Side-chain requirements of a minibinder against an Aeromonas NIPSNAP family protein

A helical tyrosine, with a tryptophan and a pair of arginines further along the chain, marked the site examined here on a NIPSNAP family protein from Aeromonas. An 89-residue minibinder was mutated against this surface, and each variant was compared with the parent, meaning the best design up to that point. All structures and binding effects described here were computed rather than measured.

Target sequence: MKTVEFLQYTLRSGTGNRFYQIMLNISVPLHQAAGIDVVTHGPSDHDPDSYLLVRAFESPELRERSLHAFYQSDAWRKGPREEIINSIEVNVMSVLSMDPAAIDALRHTLYCCEGEAARGGTISSVK

Starting binder: SITVEVDGVTVTVIMNEKGEPLVAEIELGDDATKKAIKKALKELKKLLKKVKMSKRQRKQIEKKIKKLEKLVDEQDDFSDIKYIKFLSP

Here is the predicted structure of the unmutated complex.
């Protein structure tokens, strides 16, 4: 059993595509460099300004320590912090225990995010 | 966002347009004292009374504040801590 954190973000209207690029190119690589397992992340198919982030940890204690260290890091604070915080309107969080097999199944759905959601959100953001 | 400085400790609360909190944290200066941290936690509690949050979210943040108040009473060395987060993305 591992500790899994589900974050559902509602983003400011029209920011979803930029937020996704920041996550792909900056924030998720920084998570990985810090040893944090980002299981899956991406915009919802129904709304590019609706965003899922799933992170896994070995225990609740390691979740607390790992996130504390990550959010204190200069790489995050001087990098993507400001743009990430400015994009988020709502953050709904669930923390629960999951089997590694269930976590691995979620990793497979990562490929489902690759193209469709970004296009829909871009169109809805244009005046 | 609201930022308040208390004796070298900075309290920050960032809210959305509805007044709901997204970030609640304190930043400790290099020479932050036990008393300064305790004052900053009192200011954080005051700021959080002004934000819109559910009873459950308030209770969880208040639990974190209480836990930190206890740790601060038990320790004298905070030099390795720069930020303490109560709510983060």
């Amino acid at each position: 059993m591992k500790t899994v954190e589900f974050l559902q973000y509602t983003l400011r209207s029209g920011t979803g595509n930029r937020f996704y690029q920041i996550m792909l190119n900056i924030s998720v690589p920084l998570h990985q460099a810090a040893g944090i397992d980002v299981v899956t992340h991406g915009p919802s198919d129904h709304d590019p300004d609706s965003y899922l982030l799933v992170r896994a940890f070995e225990s609740p204690e390691l979740r607390e320590r790992s996130l504390h260290a990550f959010y204190q890091s200069d790489a995050w604070r001087k990098g993507p912090r400001e743009e990430i915080i400015n994009s988020i309107e709502v953050n709904v969080m669930s923390v629960l225990s999951m089997d590694p097999a269930a976590i691995d199944a979620l990793r497979h759905t990562l490929y489902c995010c690759e193209g469709e959601a970004a296009r829909g959100g871009t169109i809805s953001s244009v005046k | 966002s609201i930022t308040v400085e208390v004796d070298g400790v900075t309290v920050t609360v960032i809210m959305n347009e509805k007044g709901e909190p997204l970030v609640a944290e304190i930043e400790l200066g290099d020479d932050a004292t036990k008393k300064a941290i305790k004052k900053a936690l009192k200011e954080l509690k005051k700021l959080l009374k002004k934000v819109k949050m559910s009873k459950r979210q308030r209770k969880q943040i208040e639990k974190k504040i209480k836990k930190l108040e206890k740790l601060v009473d038990e320790q004298d060395d905070f030099s390795d801590i720069k930020y303490i987060k109560f709510l983060s993305p």

In the starting model, the binder's Lys85, Ser88 and terminal Pro89 gathered around target Tyr71, while its Tyr83 lay against target Gln72 and Arg77. Binder Glu25 formed salt bridges with target Arg77 and Arg81. The binder's Ile14 and Val23 rested on target Ile85, its Leu22 on target Ile88, and its Asn16 on target Glu89.

(1) Introducing Tyr83Met was predicted to lower binding. In the binder's fourth strand, Tyr83 had lain against target Gln72 and Arg77, with a backbone hydrogen bond to the former. Methionine gave no reliable docking. A flat ring probably supported these long polar side chains better than a flexible thioether could.

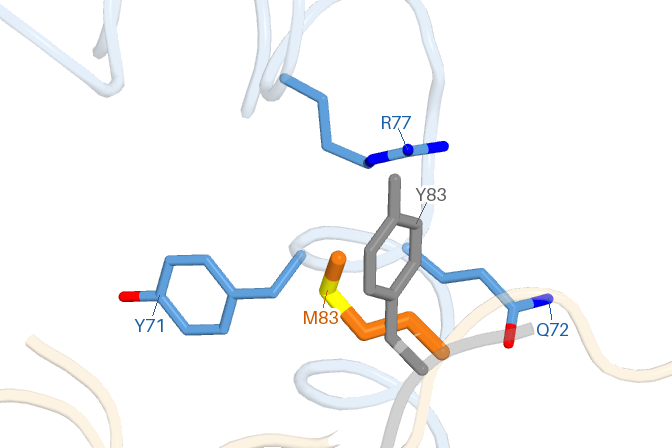
Tyr83Met beside target Tyr71, Gln72 and Arg77, with the old side chain gray, the new one orange and target residues blue. In every panel, a dashed line is a polar contact in that particular model; the description keeps to bonds found in a majority of the models.

(2) Together, Leu22Tyr, Glu25Met and Pro89Asn appeared to leave predicted affinity far lower. The variant, which could not be placed with confidence, had exchanged the leucine touching target Ile88, the carboxylate facing the target arginines, and the proline lying against target Tyr71 and Trp76. Nonpolar fit and charge pairing changed at once, so their effects could not be separated.

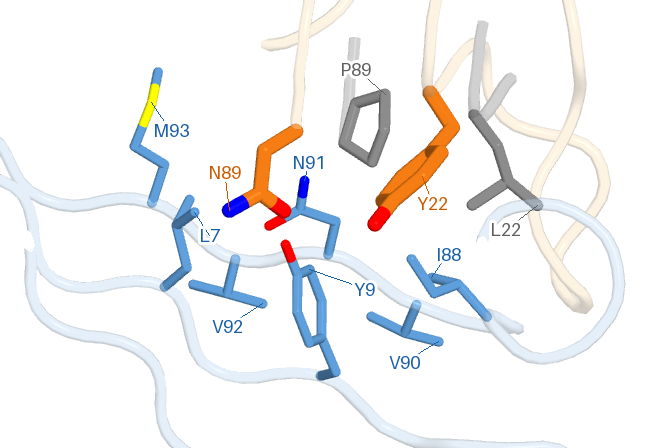
Pro89Asn and Leu22Tyr, laid onto the parent's pose, near target Tyr9, Ile88, Val90 and Asn91.

(3) The Glu25Val, Lys85Glu and Pro89Ala variant showed greatly reduced binding in the model, and no dependable pose emerged. Valine could not pair with target Arg77 or Arg81, glutamate reversed the charge beside target Tyr71, and alanine offered the target's aromatic rings less surface than proline had. Any of these could have contributed.

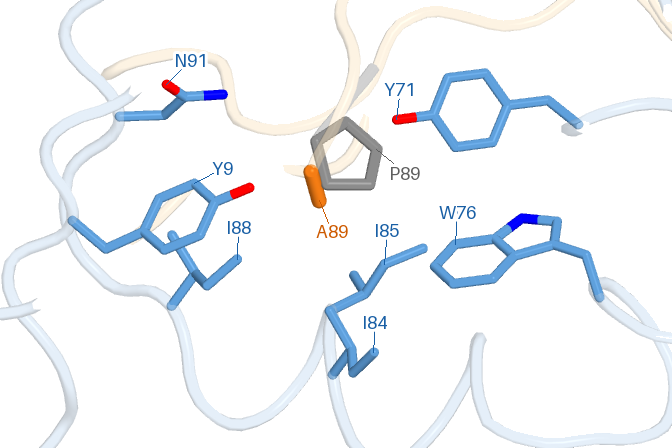
Pro89Ala among target Tyr9, Tyr71, Trp76 and Ile88.

(4) Glu25Asp, Lys82Arg and Tyr83His were read as a probable loss in computed affinity, with the binder's placement uncertain. The substitutions were fairly conservative, and binder Lys82 had only grazed target Gln72. Aspartate may have fallen short of the target arginines, or the smaller histidine ring may have covered target Gln72 and Arg77 less well.

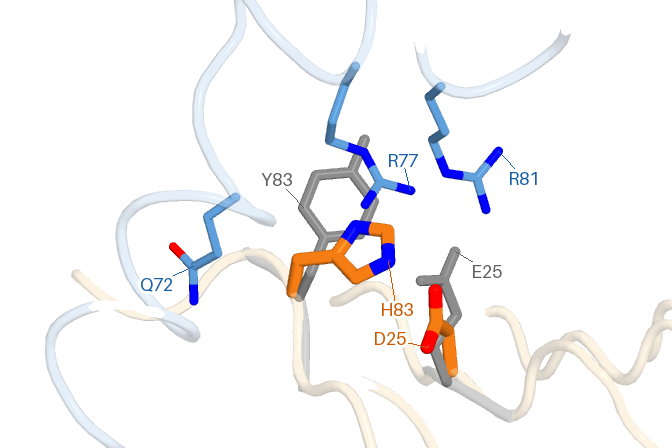
Tyr83His and Glu25Asp, laid onto the parent's pose, with target Gln72, Arg77 and Arg81.

(5) Under Lys85Arg, the predicted interface became stronger. Lysine at this fourth-strand position had rested on target Tyr71. Arginine kept that contact, extended it to target Leu67 and formed a salt bridge with target Glu64. Its reach and broad, planar tip apparently outweighed the nearby like charge of target Arg63. This variant became the parent.

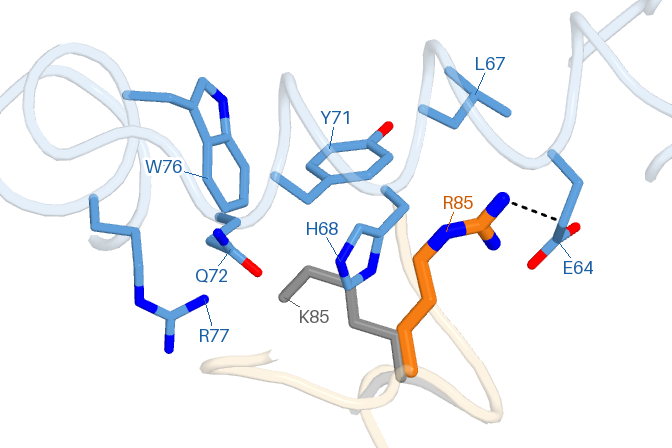
Lys85Arg with target Glu64, Leu67, His68 and Tyr71.

(6) The model suggested that Glu25Ile left affinity far lower than before. The salt bridges from the binder's third strand to target Arg77 and Arg81 were no longer possible, and no convincing complex was found. Since isoleucine is generally well suited to strands, the missing negative charge was a likelier cause than a disturbed fold.

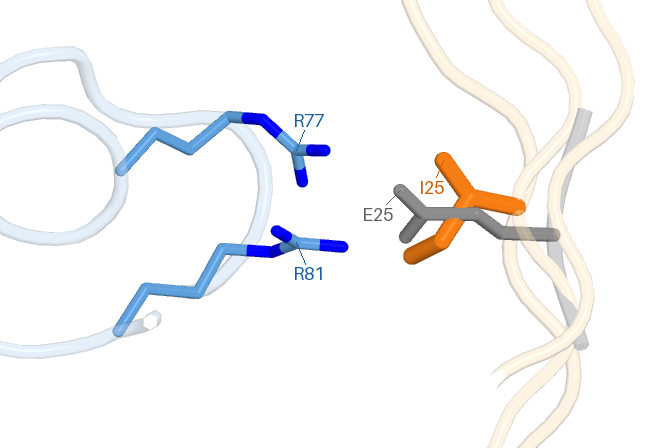
Glu25Ile, laid onto the parent's pose, facing target Arg77 and Arg81.

(7) Introducing Pro21Ala, Val23Ile and Arg85Phe was predicted to raise binding greatly. Phenylalanine gave up the salt bridge to target Glu64, escaped the like charge of target Arg63, and settled against target His68, Tyr71 and Gln72. Binder Ile23 met target Ile85, as valine had, but with an extra carbon; binder position 21 made no lasting contact in either form. A backbone hydrogen bond between binder Ser88 and target Asn91 was lost. Better nonpolar packing was a plausible explanation, although no mutation could be credited individually. All three were carried into the new parent.

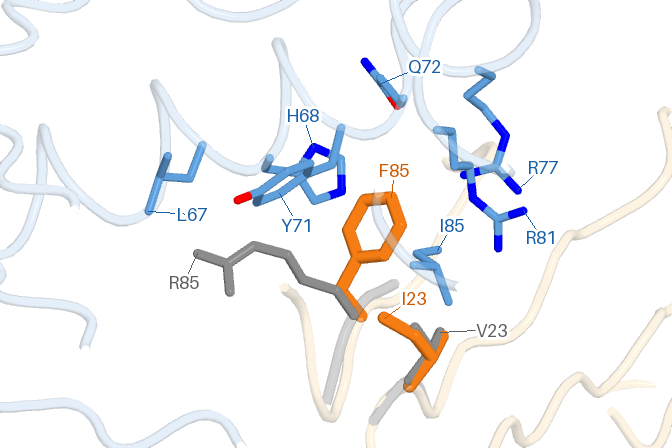
Arg85Phe and Val23Ile with target His68, Tyr71, Gln72 and Ile85.

(8) Ile14Phe, Leu22Val and Phe85Val seemed to leave computed affinity much lower, and the docking became unreliable. The side chain facing target Ile85 had grown, while those facing target Ile88 and the Tyr71 helix had shrunk. All remained hydrophobic, which suggested that shape mattered at one or more of these positions.

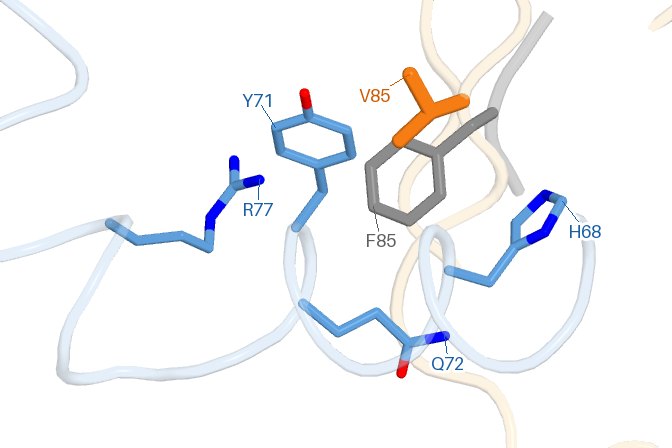
Phe85Val beside target His68, Tyr71, Gln72 and Arg77.

(9) The Glu20Gln, Ser88Thr and Pro89Glu variant showed sharply reduced predicted binding and had no well-defined pose. Binder Glu20 had only brushed target Glu89 and Val90, whereas binder Ser88 and Pro89 both lay on target Tyr71. A carboxylate in place of the proline ring seemed poorly matched to target Tyr71 and Trp76, though the branched threonine might also have interfered.

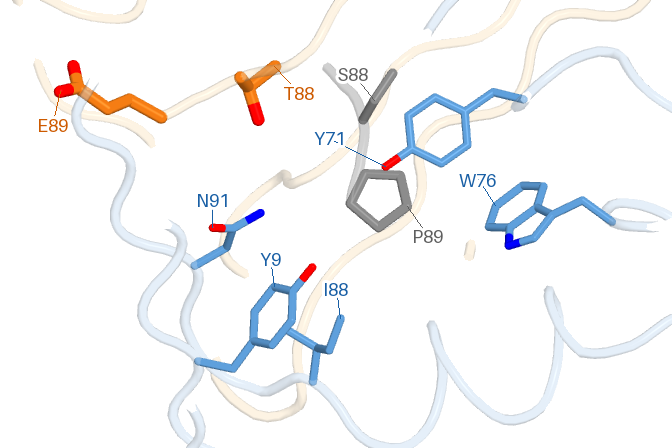
Pro89Glu and Ser88Thr, laid onto the parent's pose, near target Tyr71, Trp76 and Asn91.

(10) For Glu20Asn, Phe85Tyr and Leu87Met, the prediction was a large loss in affinity. Binder Tyr85 retained the ring's contacts and added hydrogen bonds to target Arg77 and the backbone of target Tyr71. Binder Asn20 bonded to the backbone of target Glu89, binder Lys18 gained a salt bridge to that residue, and binder Met87 stayed clear of the target. Against these additions, binder Tyr83 lost the hydrogen bond it made to target Arg77 in the parent. The contacts did not readily explain so large a decline.

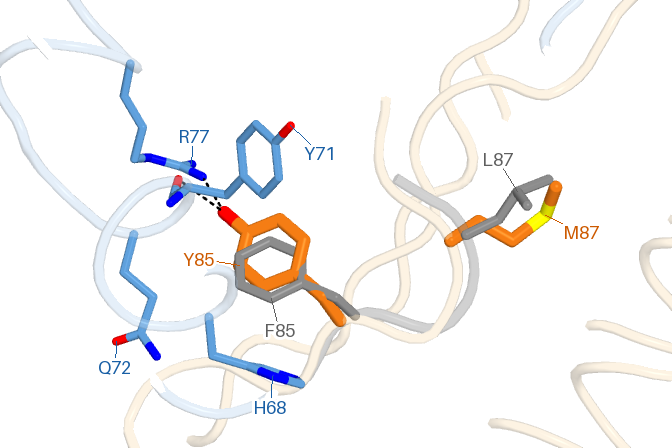
Phe85Tyr and Leu87Met with target His68, Tyr71, Gln72 and Arg77.

(11) Under Ala24Leu, Glu43Leu and Pro89Phe, the modelled interface became much weaker. Binder Phe89 still met target Tyr71 and Trp76, and added contact with target Ile85 and a backbone hydrogen bond to target Arg55. Binder Ser88, however, left target Tyr71 and bonded to target Glu5 and Arg63. The bulkier terminus may have displaced its neighbour, or the new leucines, neither of which steadily touched the target, may have unsettled the binder's fold.

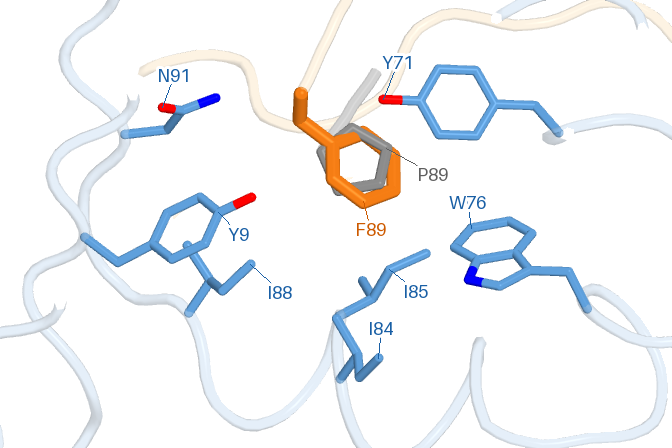
Pro89Phe among target Tyr9, Tyr71, Trp76 and Ile85.

(12) The model suggested that Leu22Pro left affinity far below that of the parent. Leucine in the binder's third strand had rested on target Ile88, and the proline variant could not be docked reliably. Proline has little reach, lacks an amide hydrogen and restricts the backbone, so it may have distorted the strand as well as removing a nonpolar contact.

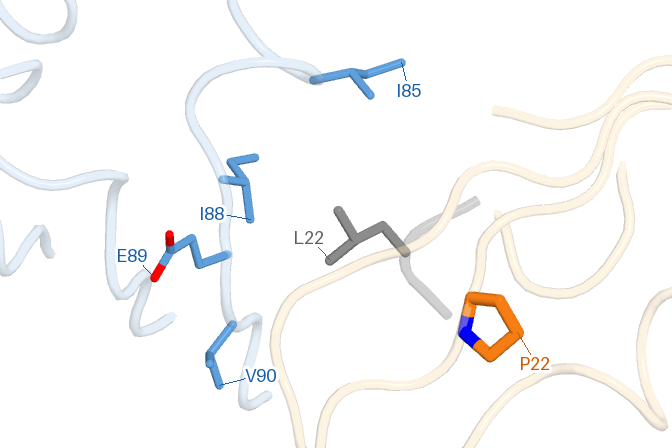
Leu22Pro, laid onto the parent's pose, near target Ile85, Ile88, Glu89 and Val90.

(13) Introducing Asn16Trp, Glu25Trp and Tyr83Leu was predicted to lower binding severely, and left the pose unresolved. Binder Asn16 had hydrogen-bonded to the backbone of target Glu89. Binder Tyr83 had bonded to target Arg77 and, through a backbone interaction, to target His68. Hydrophobic replacements for these residues and for binder Glu25 presumably stripped the target's polar groups of their partners.

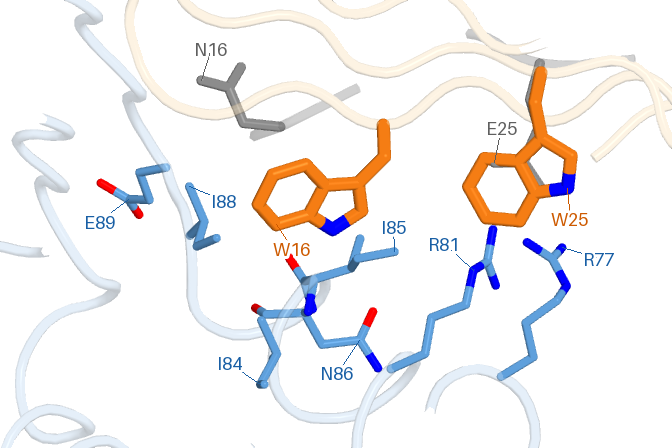
Asn16Trp and Glu25Trp, laid onto the parent's pose, with target Arg77, Arg81, Ile85 and Glu89.

(14) Glu25Val alone appeared to leave predicted affinity far lower, again without a credible pose. As with isoleucine on the earlier parent, a neutral, branched side chain could not pair with target Arg77 and Arg81. The improvements made elsewhere had apparently not relieved the dependence on these salt bridges.

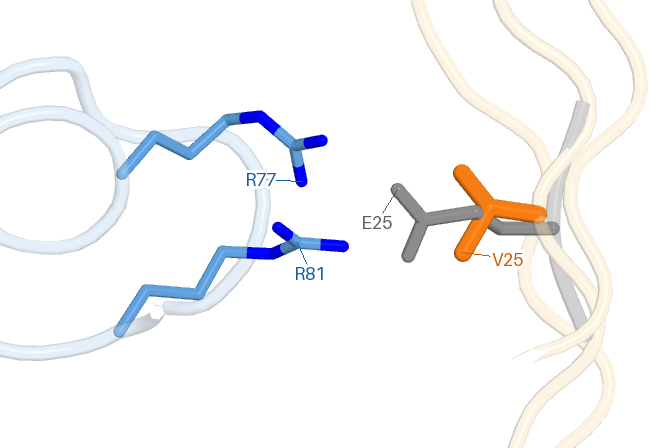
Glu25Val, laid onto the parent's pose, opposite target Arg77 and Arg81.

(15) The Phe85Asp variant showed reduced binding in the calculation. In place of the ring's contacts with target His68, Tyr71 and Gln72, aspartate formed a salt bridge with target Arg81, and the binder shifted. Its Ile14 left target Ile85, its Leu22 left target Ile88, and its Asn16 traded the backbone of target Glu89 for target Asn86. The new charge pair seemingly did not repay the packing given up.

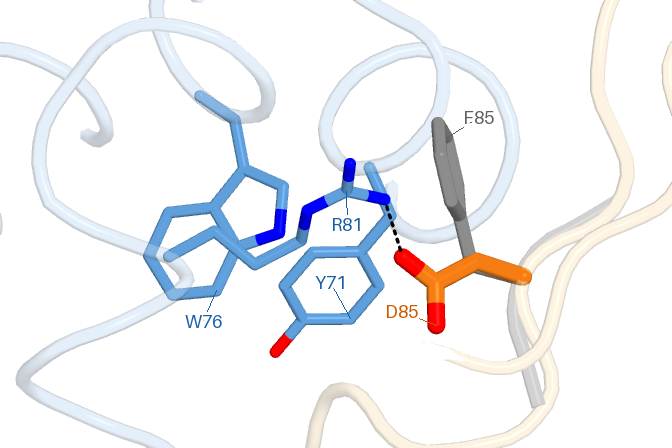
Phe85Asp, with the parent laid onto the variant's pose, near target Tyr71, Trp76 and Arg81.

(16) Ile23Arg, Glu25Leu and Phe85Gln amounted to a probable large loss in modelled affinity. The binder adopted another pose, in which its Gln85 lay against target Asn91 and Met93, its Arg23 approached the like charge of target Arg63, and its Leu25 found no regular partner. Making nonpolar contacts polar, and an acidic one nonpolar, had probably undone the match to the original surface.

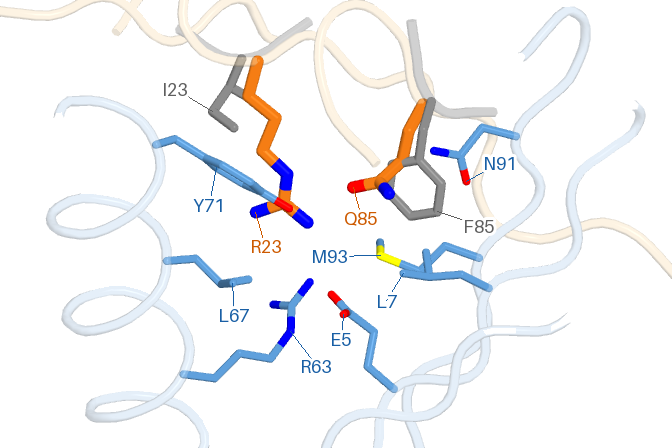
Phe85Gln and Ile23Arg, with the parent laid onto the variant's pose, near target Arg63, Tyr71, Asn91 and Met93.

(17) Under Phe85Tyr alone, the predicted interface became much weaker. The ring remained on target Tyr71 and Gln72 but left target His68, and tyrosine again bonded to target Arg77 and the backbone of target Tyr71. This mutation could therefore have accounted for the decline in variant 10. Because that variant had kept the His68 contact, its loss was not a shared explanation. The hydroxyl may have been costly to bury, but the contacts did not establish a cause.

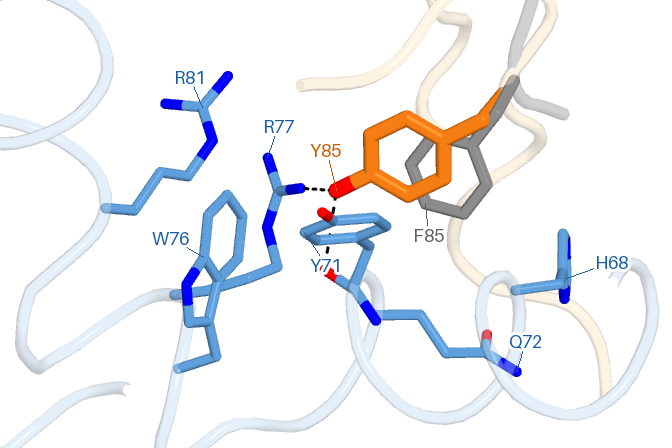
Phe85Tyr with target His68, Tyr71, Gln72 and Arg77.

(18) The model suggested that Ile14Phe, Glu25Trp and Pro89Ile left affinity far lower than before. The binder was repositioned, with its Phe14 on target Leu96, its Trp25 just brushing that residue, and its Ile89 on target Gln8 and Leu52. Losing the glutamate could have been sufficient, and these scattered nonpolar contacts appeared to be a poor substitute for the original site.

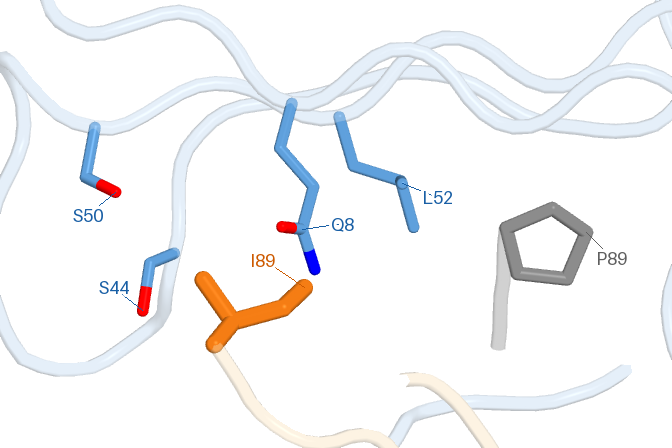
Pro89Ile, with the parent laid onto the variant's pose, near target Gln8, Ser44, Ser50 and Leu52.

(19) Introducing Glu17Asn was predicted to leave binding essentially intact. In a binder loop, Glu17 had sat near the like charge of target Glu89, which asparagine touched only lightly. Any repulsion was presumably mild, perhaps because water screened it. The parent was retained.

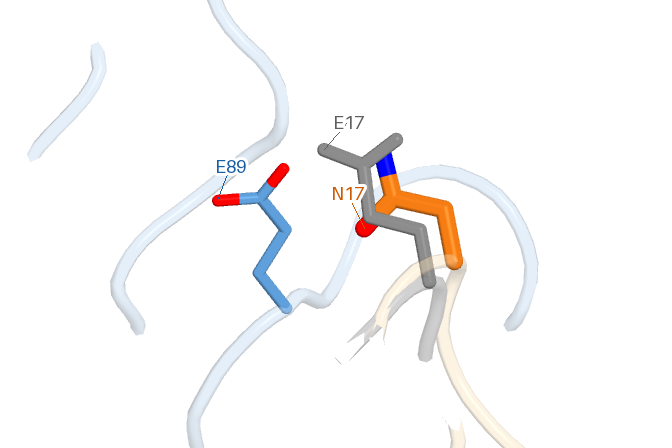
Glu17Asn beside target Glu89.

The best design overall was variant 7, which differed from the start by Pro21Ala, Val23Ile and Lys85Phe, the last reached by way of arginine. Its interface was modelled with confidence, and it was predicted to bind far better than the starting design.

Final binder: SITVEVDGVTVTVIMNEKGEALIAEIELGDDATKKAIKKALKELKKLLKKVKMSKRQRKQIEKKIKKLEKLVDEQDDFSDIKYIFFLSP

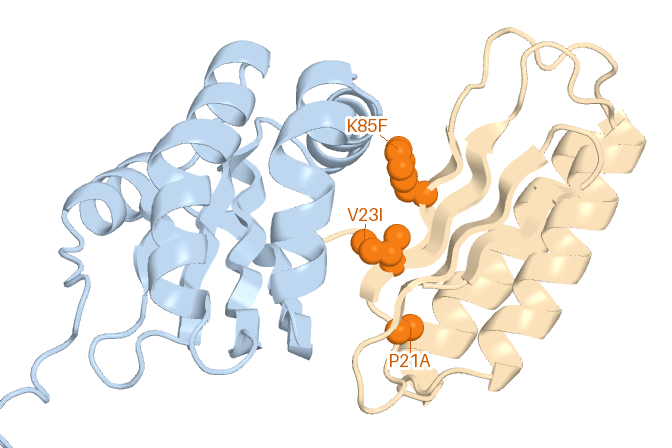
The final complex, with the target pale blue, the binder pale orange and the side chains that differ from the start as orange spheres.

The predictions favored a binder that paired the target's arginines with an acid and covered the neighbouring aromatic and aliphatic residues with well-fitted side chains. Glutamate at binder position 25, facing target Arg77 and Arg81, was the clearest requirement, since every variant that replaced it fared worse. Tyrosine was preferred to methionine at binder position 83, against target Gln72 and Arg77. At binder position 85, beside target Tyr71, arginine improved on lysine, and phenylalanine was present in the best design and outperformed both aspartate and tyrosine.

The favored design also placed Ile14 and Ile23 on target Ile85, Leu22 on target Ile88, Asn16 at the backbone of target Glu89, and Pro89 against target Tyr71 and Trp76. Support for these choices was less direct, as most were altered only in combination. The predictions weighed against hydrophobic residues at binder position 25, proline at binder position 22, and a hydroxylated ring or a short acid at binder position 85, even where such a change brought new hydrogen bonds or a salt bridge.